# A nanobody interface with ribosomal protein uL29

The target is large ribosomal subunit protein uL29 from the FCB group of bacteria.

Target sequence: MKPQEIRDLSVEEIAQRIEEDERELSRLAFQQAIAGLENPLILRTIRREVARLKTILNEKETEATEASASA

Starting nanobody, numbered sequentially along the chain: QVQLVESGGGLVQPGGSLRLSCAASGIIFKYYFVGWYRQAPGKQRELVARSGILGSTKYADSVKGRFTISRDNDKSTVYLQMNSLKPEDTAVYYCNILGVGGRVSDYYESWGQGTQVTVSS

Structure prediction before any mutation:
């Protein structure tokens, strides 16, 4: 997903996607260890998406806590 | 409807310890930023500690190394372990949750009623 598409999601939606992607990473990492992967680049792709999701989630936390503090 | 119930406050001597608890209901707790704020008489409310959804923590400089925030998502509860308490820590401590919507920048938060912590000899 592009960063702007992620920013349109709620924190709940972002967190759910992180949970889903991390479960998939665990499954694929285990499969790679046992028998290898058909597309080994998929791990990098999912890891990059998880990193982007986490970054934007942290940005939303910071923005929200700053807005709350100024009220 | 969200409800936050704080407990664990009280009177303690300098150097003592307290553990605050805040139980939440009416929300899916693991999707909320949670934290503790405090307000001393004549002062503005200040952040004490915050726990992010991904396990990150942030502390006020004045409590760093003495206070520890933790959360138990299965029990919908956030804790504040306060060690080495000082008279300066005397305040009403408030539990806070913060939810963040989509791009509309919809922030919604809820506060507990507060629990008094008094540190005096």
């Amino acid at each position: 997903m592009k960063p702007q598409e992620i920013r349109d999601l709620s924190v709940e939606e972002i967190a759910q996607r992180i949970e889903e992607d991390e479960r998939e990473l665990s499954r694929l990492a285990f499969q790679q260890a046992i028998a290898g992967l058909e597309n080994p680049l998929i791990l990098r792709t999912i890891r990059r998406e998880v990193a982007r999701l986490k970054t934007i989630l942290n940005e939303k936390e910071t923005e929200a806590t700053e807005a709350s503090a100024s009220a | 409807q969200v409800q936050l119930v704080e407990s664990g406050g009280g009177l303690v001597q300098p150097g003592g310890s307290l553990r605050l608890s805040c139980a939440a209901s009416g929300i899916i707790f693991k999707y909320y930023f949670v934290g503790w704020y405090r307000q001393a008489p004549g002062k503005q409310r200040e952040l004490v500690a915050r726990s992010g959804i991904l396990g990150s923590t942030k502390y006020a400089d004045s409590v760093k190394g003495r206070f520890t925030i933790s959360r138990d998502n299965d029990k919908s509860t956030v804790y504040l372990q306060m060690n080495s308490l000082k008279p300066e820590d005397t305040a009403v401590y408030y539990c806070n949750i913060l939810g963040v919507g989509g791009r509309v920048s919809d922030y919604y938060e809820s506060w507990g009623q507060g629990t008094q912590v008094t540190v005096s000899s």

All structures and binding outcomes described here are computational predictions, not measurements.

## CDR3 and the target's C-terminal helix

The first trial changes leucine 98 to glutamine and glycine 101 to isoleucine in CDR3, and predicted binding weakens relative to the starting design. Originally, Leu98 rests against target Ala64 and Thr65, while the Gly101 backbone hydrogen-bonds to target Lys60. A polar amide may suit that small, methyl-rich patch poorly, but the variant has no reliable pose and the two effects cannot be separated. Neither substitution is kept.

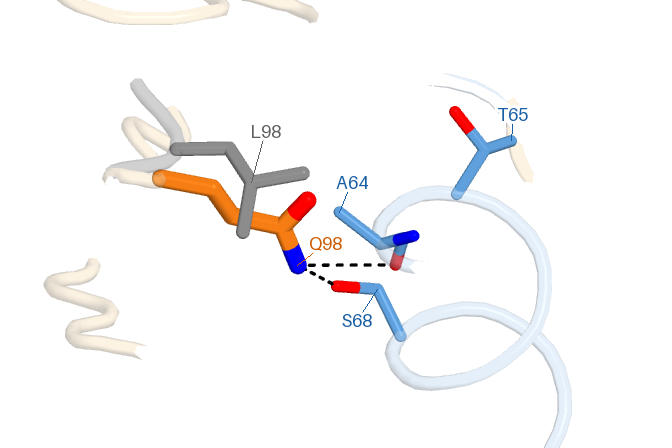
Leucine 98 to glutamine beside target Ala64, Thr65 and Ser68, with the old side chain gray, the new one orange and target residues blue. Here and below, any dashes link polar atoms that lie close in one sampled model; some don't hold up in repeat predictions, and the text doesn't count them.

Changing glycine 101 to phenylalanine alone gives a predicted gain in affinity. The hydrogen bond from this position to target Lys60 disappears, and the ring only grazes target Ser10. Elsewhere, binder Val104 settles against target Lys60, Glu63 and Ala64, although binder Tyr31 and Leu54 lose touch with target Gln16 and Ile18, respectively. The benefit probably comes from a repositioned loop more than from the ring's own contacts. This variant becomes the working design.

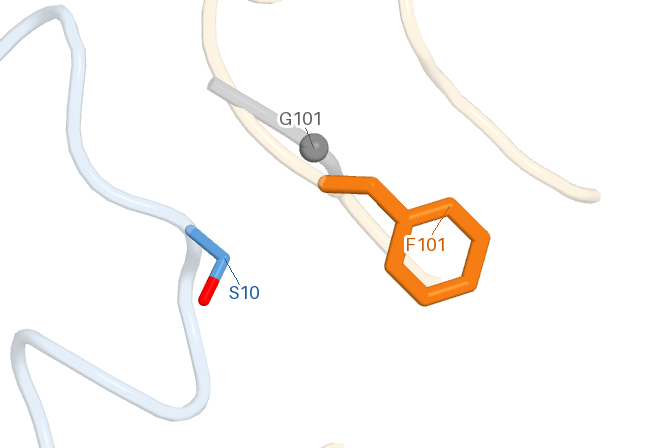
Glycine 101 to phenylalanine, with target Ser10.

With leucine 98 changed to phenylalanine and valine 100 to leucine, the target is expected to be bound far worse than by the working design. Val100 normally packs against target Val11, and their backbones share a hydrogen bond, while binder Leu98 covers target Ala64 and Thr65. Larger side chains may crowd these close contacts, though without a dependable pose neither can be singled out. Both substitutions are discarded.

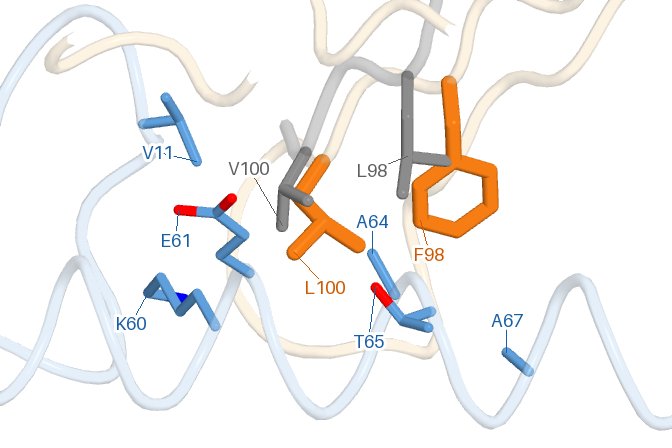
Valine 100 to leucine and leucine 98 to phenylalanine, with target Val11, Lys60, Glu61, Ala64, Thr65 and Ala67.

Modelled binding after changing valine 104 to tyrosine is sharply reduced. The valine lies against target Lys60, Glu63 and Ala64, whereas the tyrosine variant cannot be placed with confidence. A compact side chain plausibly fits this helical surface better than a long phenolic one, and Val104 stays.

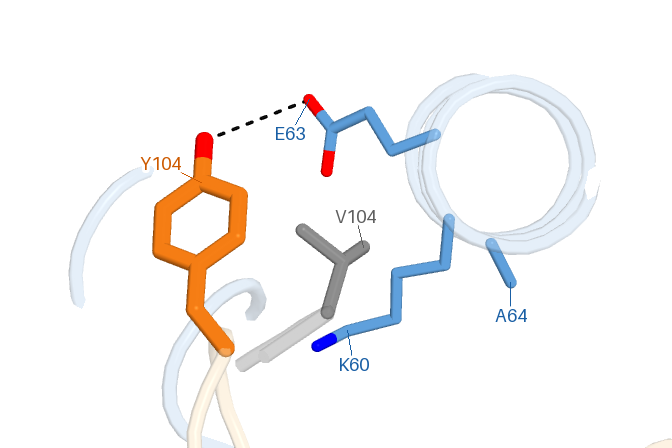
Valine 104 to tyrosine, with target Lys60, Glu63 and Ala64.

The next trial pairs serine 56 to alanine in CDR2 with tyrosine 107 to phenylalanine in CDR3, leaving predicted binding essentially unchanged. Ser56 only brushes target Asn58 and Glu61, and alanine makes no persistent contact. Phe107 keeps the tyrosine's contact with target Ser68 and adds Ala67, while binder Lys30 loses its salt bridge to target Glu19. Both hydroxyl groups seem dispensable at this stage, but the pair offers no advantage and is not adopted.

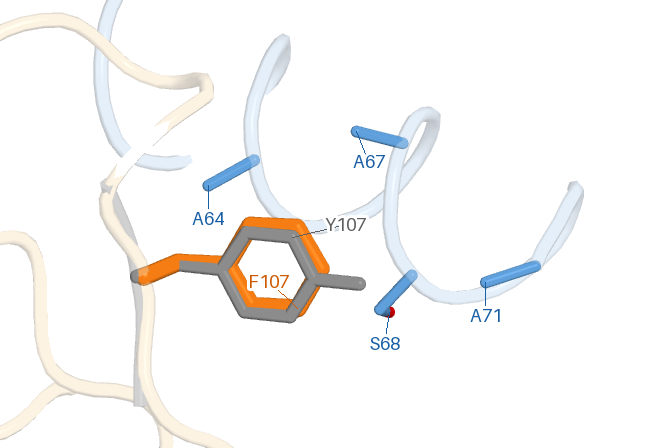
Tyrosine 107 to phenylalanine, with target Ala64, Ala67, Ser68 and Ala71.

## Around the edges of the interface

The variant with serine 51 changed to arginine, in CDR2, shows a computed gain in affinity. Both residues make only marginal contact with target Glu61, so the new charge cannot be credited with a salt bridge. The one contact gained is between binder Phe33 and target Leu57, which may reflect better hydrophobic seating but leaves the result largely unexplained. Arg51 joins the working design.

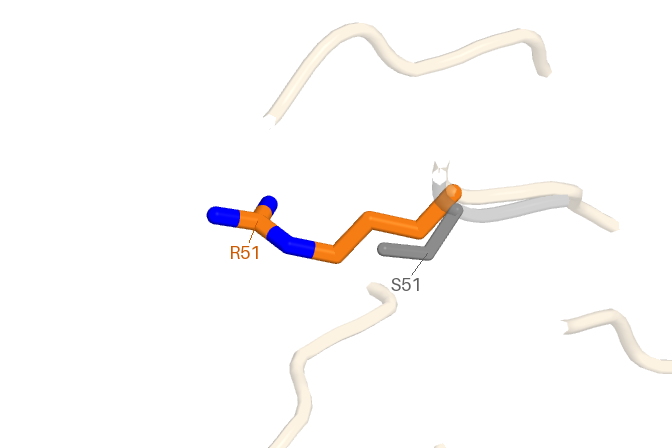
Serine 51 to arginine, with no target residue near enough to be drawn.

Following a change of lysine 30 to tyrosine in CDR1, the target is predicted to be bound less well. Lys30 forms a salt bridge with target Glu19, which the uncharged tyrosine scarcely reaches. Lost charge pairing is a reasonable explanation, although the same bridge vanished without a net penalty in the trial at positions 56 and 107. The lysine is retained.

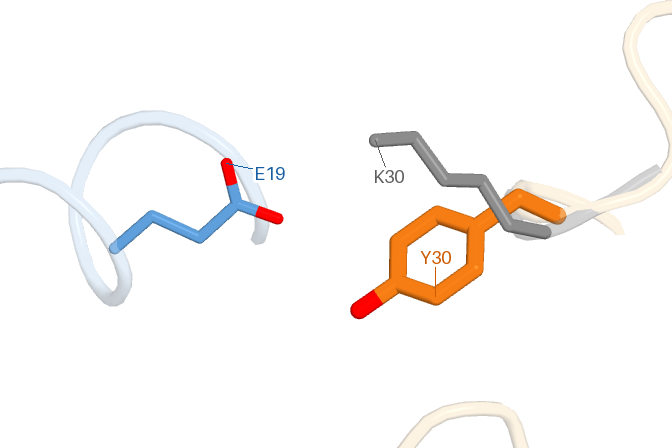
Lysine 30 to tyrosine, with target Glu19.

Binding after changing glycine 102 to leucine in CDR3 is predicted to fall steeply. In the working design, the Gly102 backbone hydrogen-bonds to target Lys60, but the leucine variant yields no trustworthy pose. Glycine allows close approach and backbone angles that other residues disfavor, either of which could matter here. Gly102 remains.

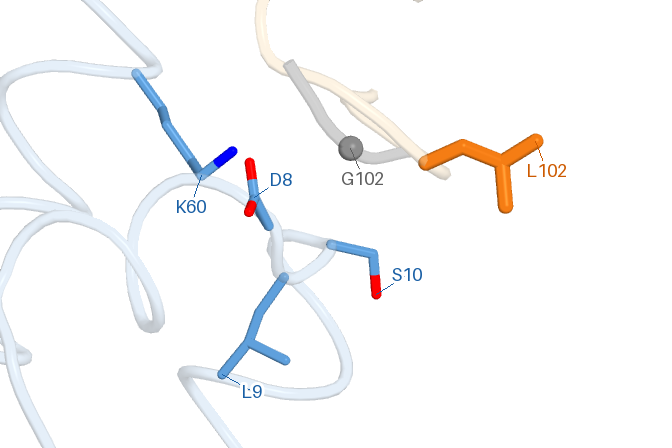
Glycine 102 to leucine, with target Asp8, Leu9, Ser10 and Lys60.

Changing tyrosine 107 to aspartate greatly weakens predicted binding relative to the working design. The tyrosine covers target Ala67 and Ser68, and the variant has no well-defined position on the target. Given the earlier tolerance of phenylalanine, the likely cause is the loss of the ring or the arrival of a negative charge beside an acidic helix. The substitution is dropped.

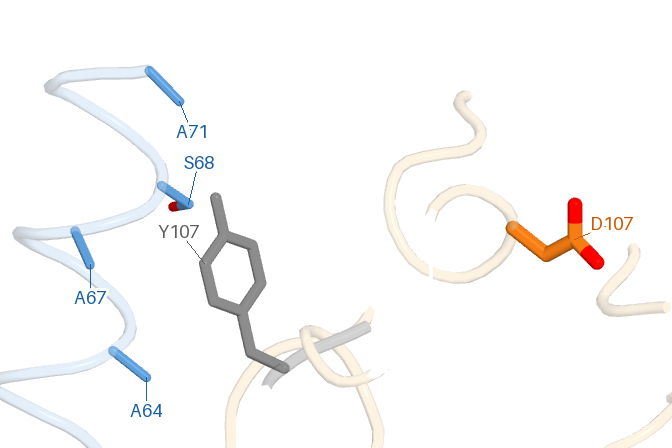
Tyrosine 107 to aspartate, overlaid on the earlier design's pose, with target Ala64, Ala67, Ser68 and Ala71.

## CDR2 between two target helices

The variant with binder leucine 54 changed to tyrosine has a higher predicted affinity. Leucine contacts target Lys54 and Leu57 on one helix. Tyrosine keeps both and reaches across to target Ala15 and Ile18 on the other, hydrogen-bonding to the Ala15 backbone. Binder Ser56 also gains a hydrogen bond to target Asn58. The longer side chain appears useful because it spans both helices, and Tyr54 is carried forward.

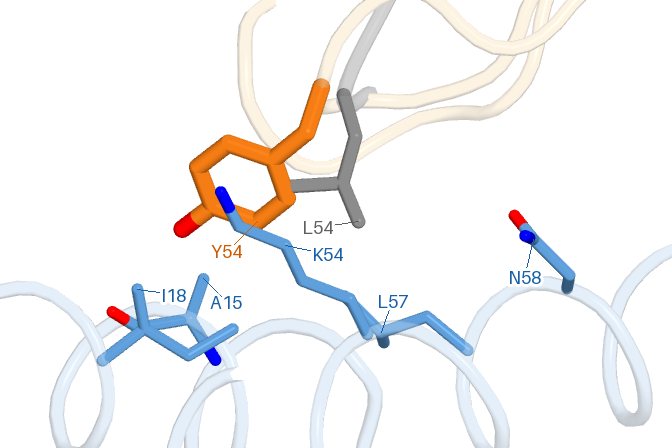
Leucine 54 to tyrosine, with target Ala15, Ile18, Lys54, Leu57 and Asn58.

With tyrosine 54 changed to aspartate and glutamate 109 to aspartate, the target is expected to be bound much less well. Tyr54 bridges the helices, and CDR3's Glu109 hydrogen-bonds to target Ser68. The first substitution would put a charge near hydrophobic residues and the second would shorten a polar reach, but no credible pose emerges and either could be responsible. Neither is kept.

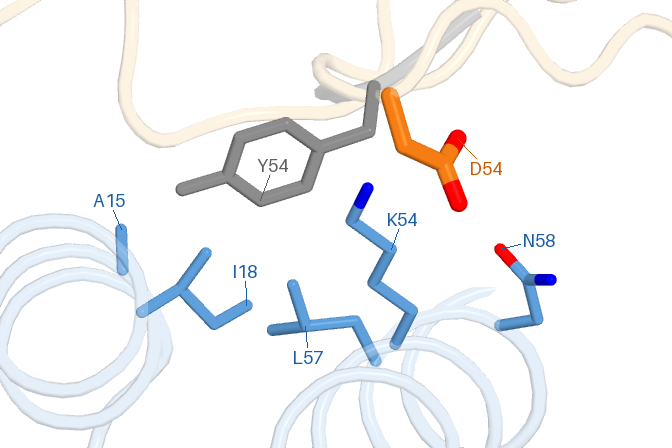
Tyrosine 54 to aspartate, overlaid on the earlier design's pose, with target Ala15, Ile18, Lys54, Leu57 and Asn58.

Computed binding after changing tyrosine 54 to isoleucine is reduced. Like the original leucine, isoleucine touches only target Lys54 and Leu57, giving up the hydrogen bond and the packing against Ala15 and Ile18. Hydrophobicity without sufficient reach appears inadequate, so the tyrosine stays.

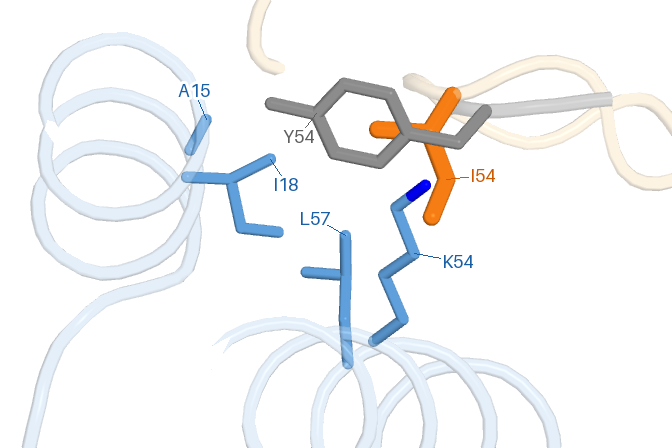
Tyrosine 54 to isoleucine, with target Ala15, Ile18, Lys54 and Leu57.

Changing tyrosine 54 to tryptophan weakens predicted binding relative to the working design. The indole contacts target Ile18, Glu19 and Lys54, but loses Leu57 and both interactions with Ala15. Shape evidently matters as well as reach, with the broader ring seeming to fit less well between the helices. Tyr54 is again retained.

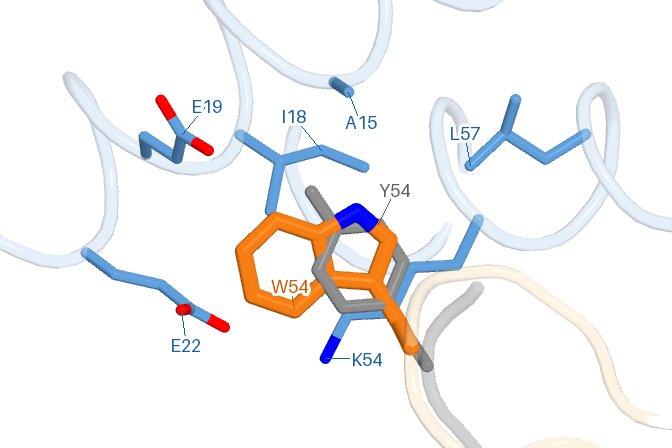
Tyrosine 54 to tryptophan, with target Ala15, Ile18, Glu19, Glu22, Lys54 and Leu57.

## Contacts across the three loops

The variant with tyrosine 31 changed to methionine, in CDR1, shows a large predicted loss in affinity. Both side chains lie against target Glu12 and Ala15. Binder Lys30 loses its salt bridge to target Glu19, while binder Tyr107 gains contact with target Ala64. These shifts do not account for so large a loss, though a rigid ring may support CDR1 better than a flexible chain. The working design keeps Tyr31.

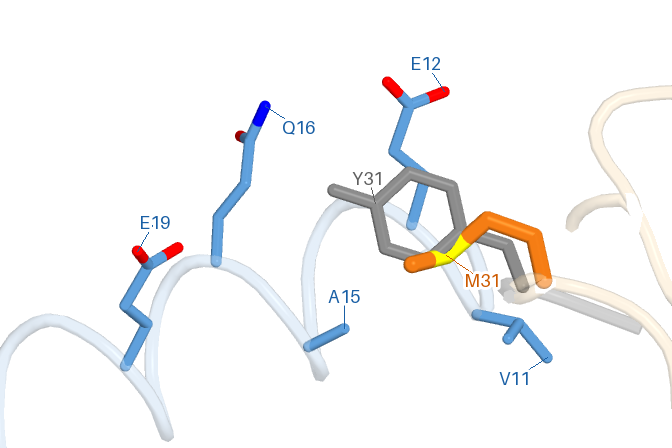
Tyrosine 31 to methionine, with target Val11, Glu12, Ala15, Gln16 and Glu19.

Following changes of isoleucine 53 to leucine in CDR2 and arginine 103 to proline in CDR3, the target is predicted to be bound better. Leu53 preserves the packing against target Val11. Pro103 rests on target Asp8, surrendering the arginine's salt bridge to that residue and its contact with Arg7, and binder Tyr54 loses its hydrogen bond to target Ala15. The contacts therefore do not explain the gain. Proline may stiffen the loop favorably, but neither substitution is tested alone, and both enter the working design.

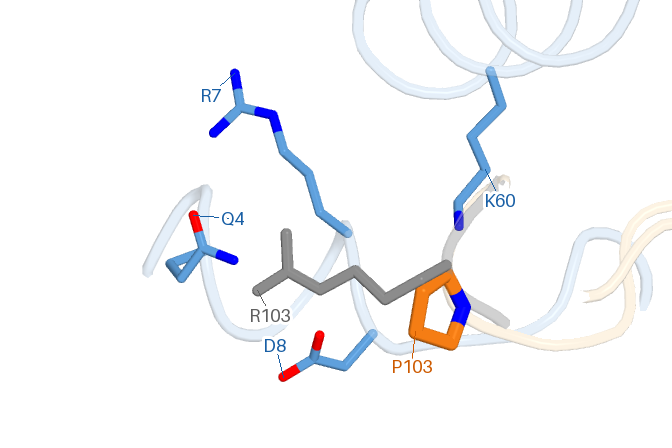
Arginine 103 to proline, with target Gln4, Arg7, Asp8 and Lys60.

Modelled binding after changing phenylalanine 101 to asparagine is about the same. Each side chain merely skims target Ser10. This tolerance suggests that the earlier gain at position 101 owed more to replacing glycine than to adding an aromatic ring. Phe101 stays in place.

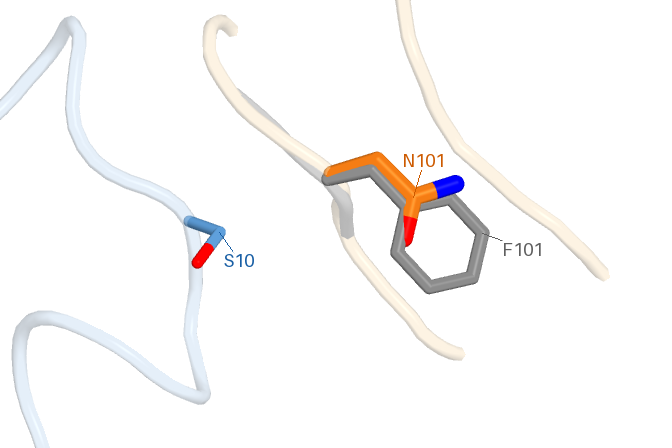
Phenylalanine 101 to asparagine, with target Ser10.

Changing glycine 52 to isoleucine in CDR2 severely weakens predicted binding. Glycine hardly touches target Glu61, whereas isoleucine packs against both Asn58 and Glu61. Its binder neighbor Leu53 shifts from target Val11 to Leu57, and binder Ser56 loses its hydrogen bond to target Asn58, although binder Tyr31 regains target Gln16. The added bulk seems to displace CDR2 at a cost the new contacts cannot repay, so Gly52 is kept.

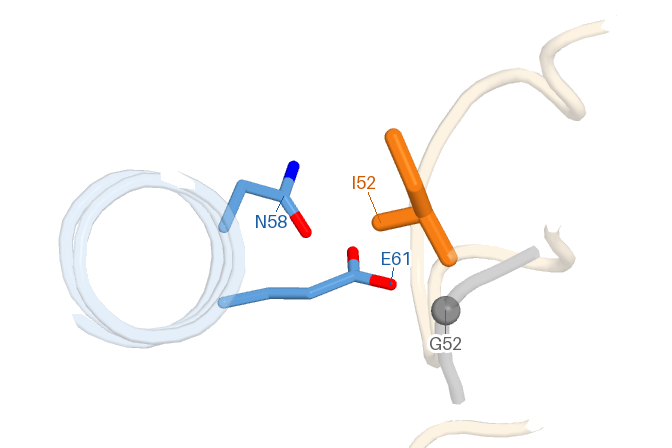
Glycine 52 to isoleucine, with target Asn58 and Glu61.

## What the target asks of a binder

The best design carries five substitutions: serine 51 to arginine, isoleucine 53 to leucine, leucine 54 to tyrosine, glycine 101 to phenylalanine and arginine 103 to proline. It is predicted to bind far better than the starting nanobody, with a confidently modelled interface.

Final sequence: QVQLVESGGGLVQPGGSLRLSCAASGIIFKYYFVGWYRQAPGKQRELVARRGLYGSTKYADSVKGRFTISRDNDKSTVYLQMNSLKPEDTAVYYCNILGVFGPVSDYYESWGQGTQVTVSS

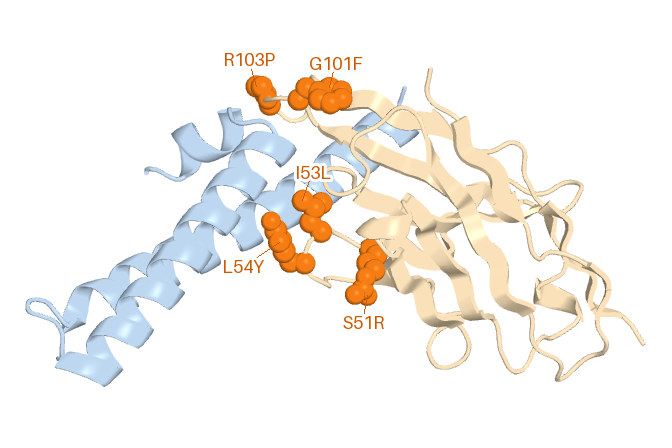
The whole final complex, with the target pale blue, the binder pale orange and side chains that differ from the start shown as orange spheres.

The predictions favor closely fitted hydrophobic contacts across two target helices. Binder Phe33, Leu53 and Val100 gather around target Val11, with Val100 adding a backbone hydrogen bond. Tyrosine is the preferred residue at binder position 54, against target Ile18, Lys54 and Leu57, and outperforms methionine at position 31, against target Glu12 and Ala15. Along the C-terminal helix, the favored arrangement has aliphatic side chains at binder positions 98 and 104 and an aromatic ring at 107.

Polar contacts complete the modelled interface, joining binder Arg50, Ser56, the Gly102 backbone and Glu109 to target Glu61, Asn58, Lys60 and Ser68, respectively. Lysine is preferred to tyrosine at binder position 30, although its salt bridge is not among the final contacts. Arg51 and the Leu53 and Pro103 pair are favored for reasons that may be indirect, and position 101 accepts either phenylalanine or asparagine.

The predictions argue against bulky replacements for Gly52, Gly102 or Val104, against aspartate at position 107, and against enlarging Leu98 and Val100 together. On this target, preserving the fit of the loops appears to matter more than adding any single contact.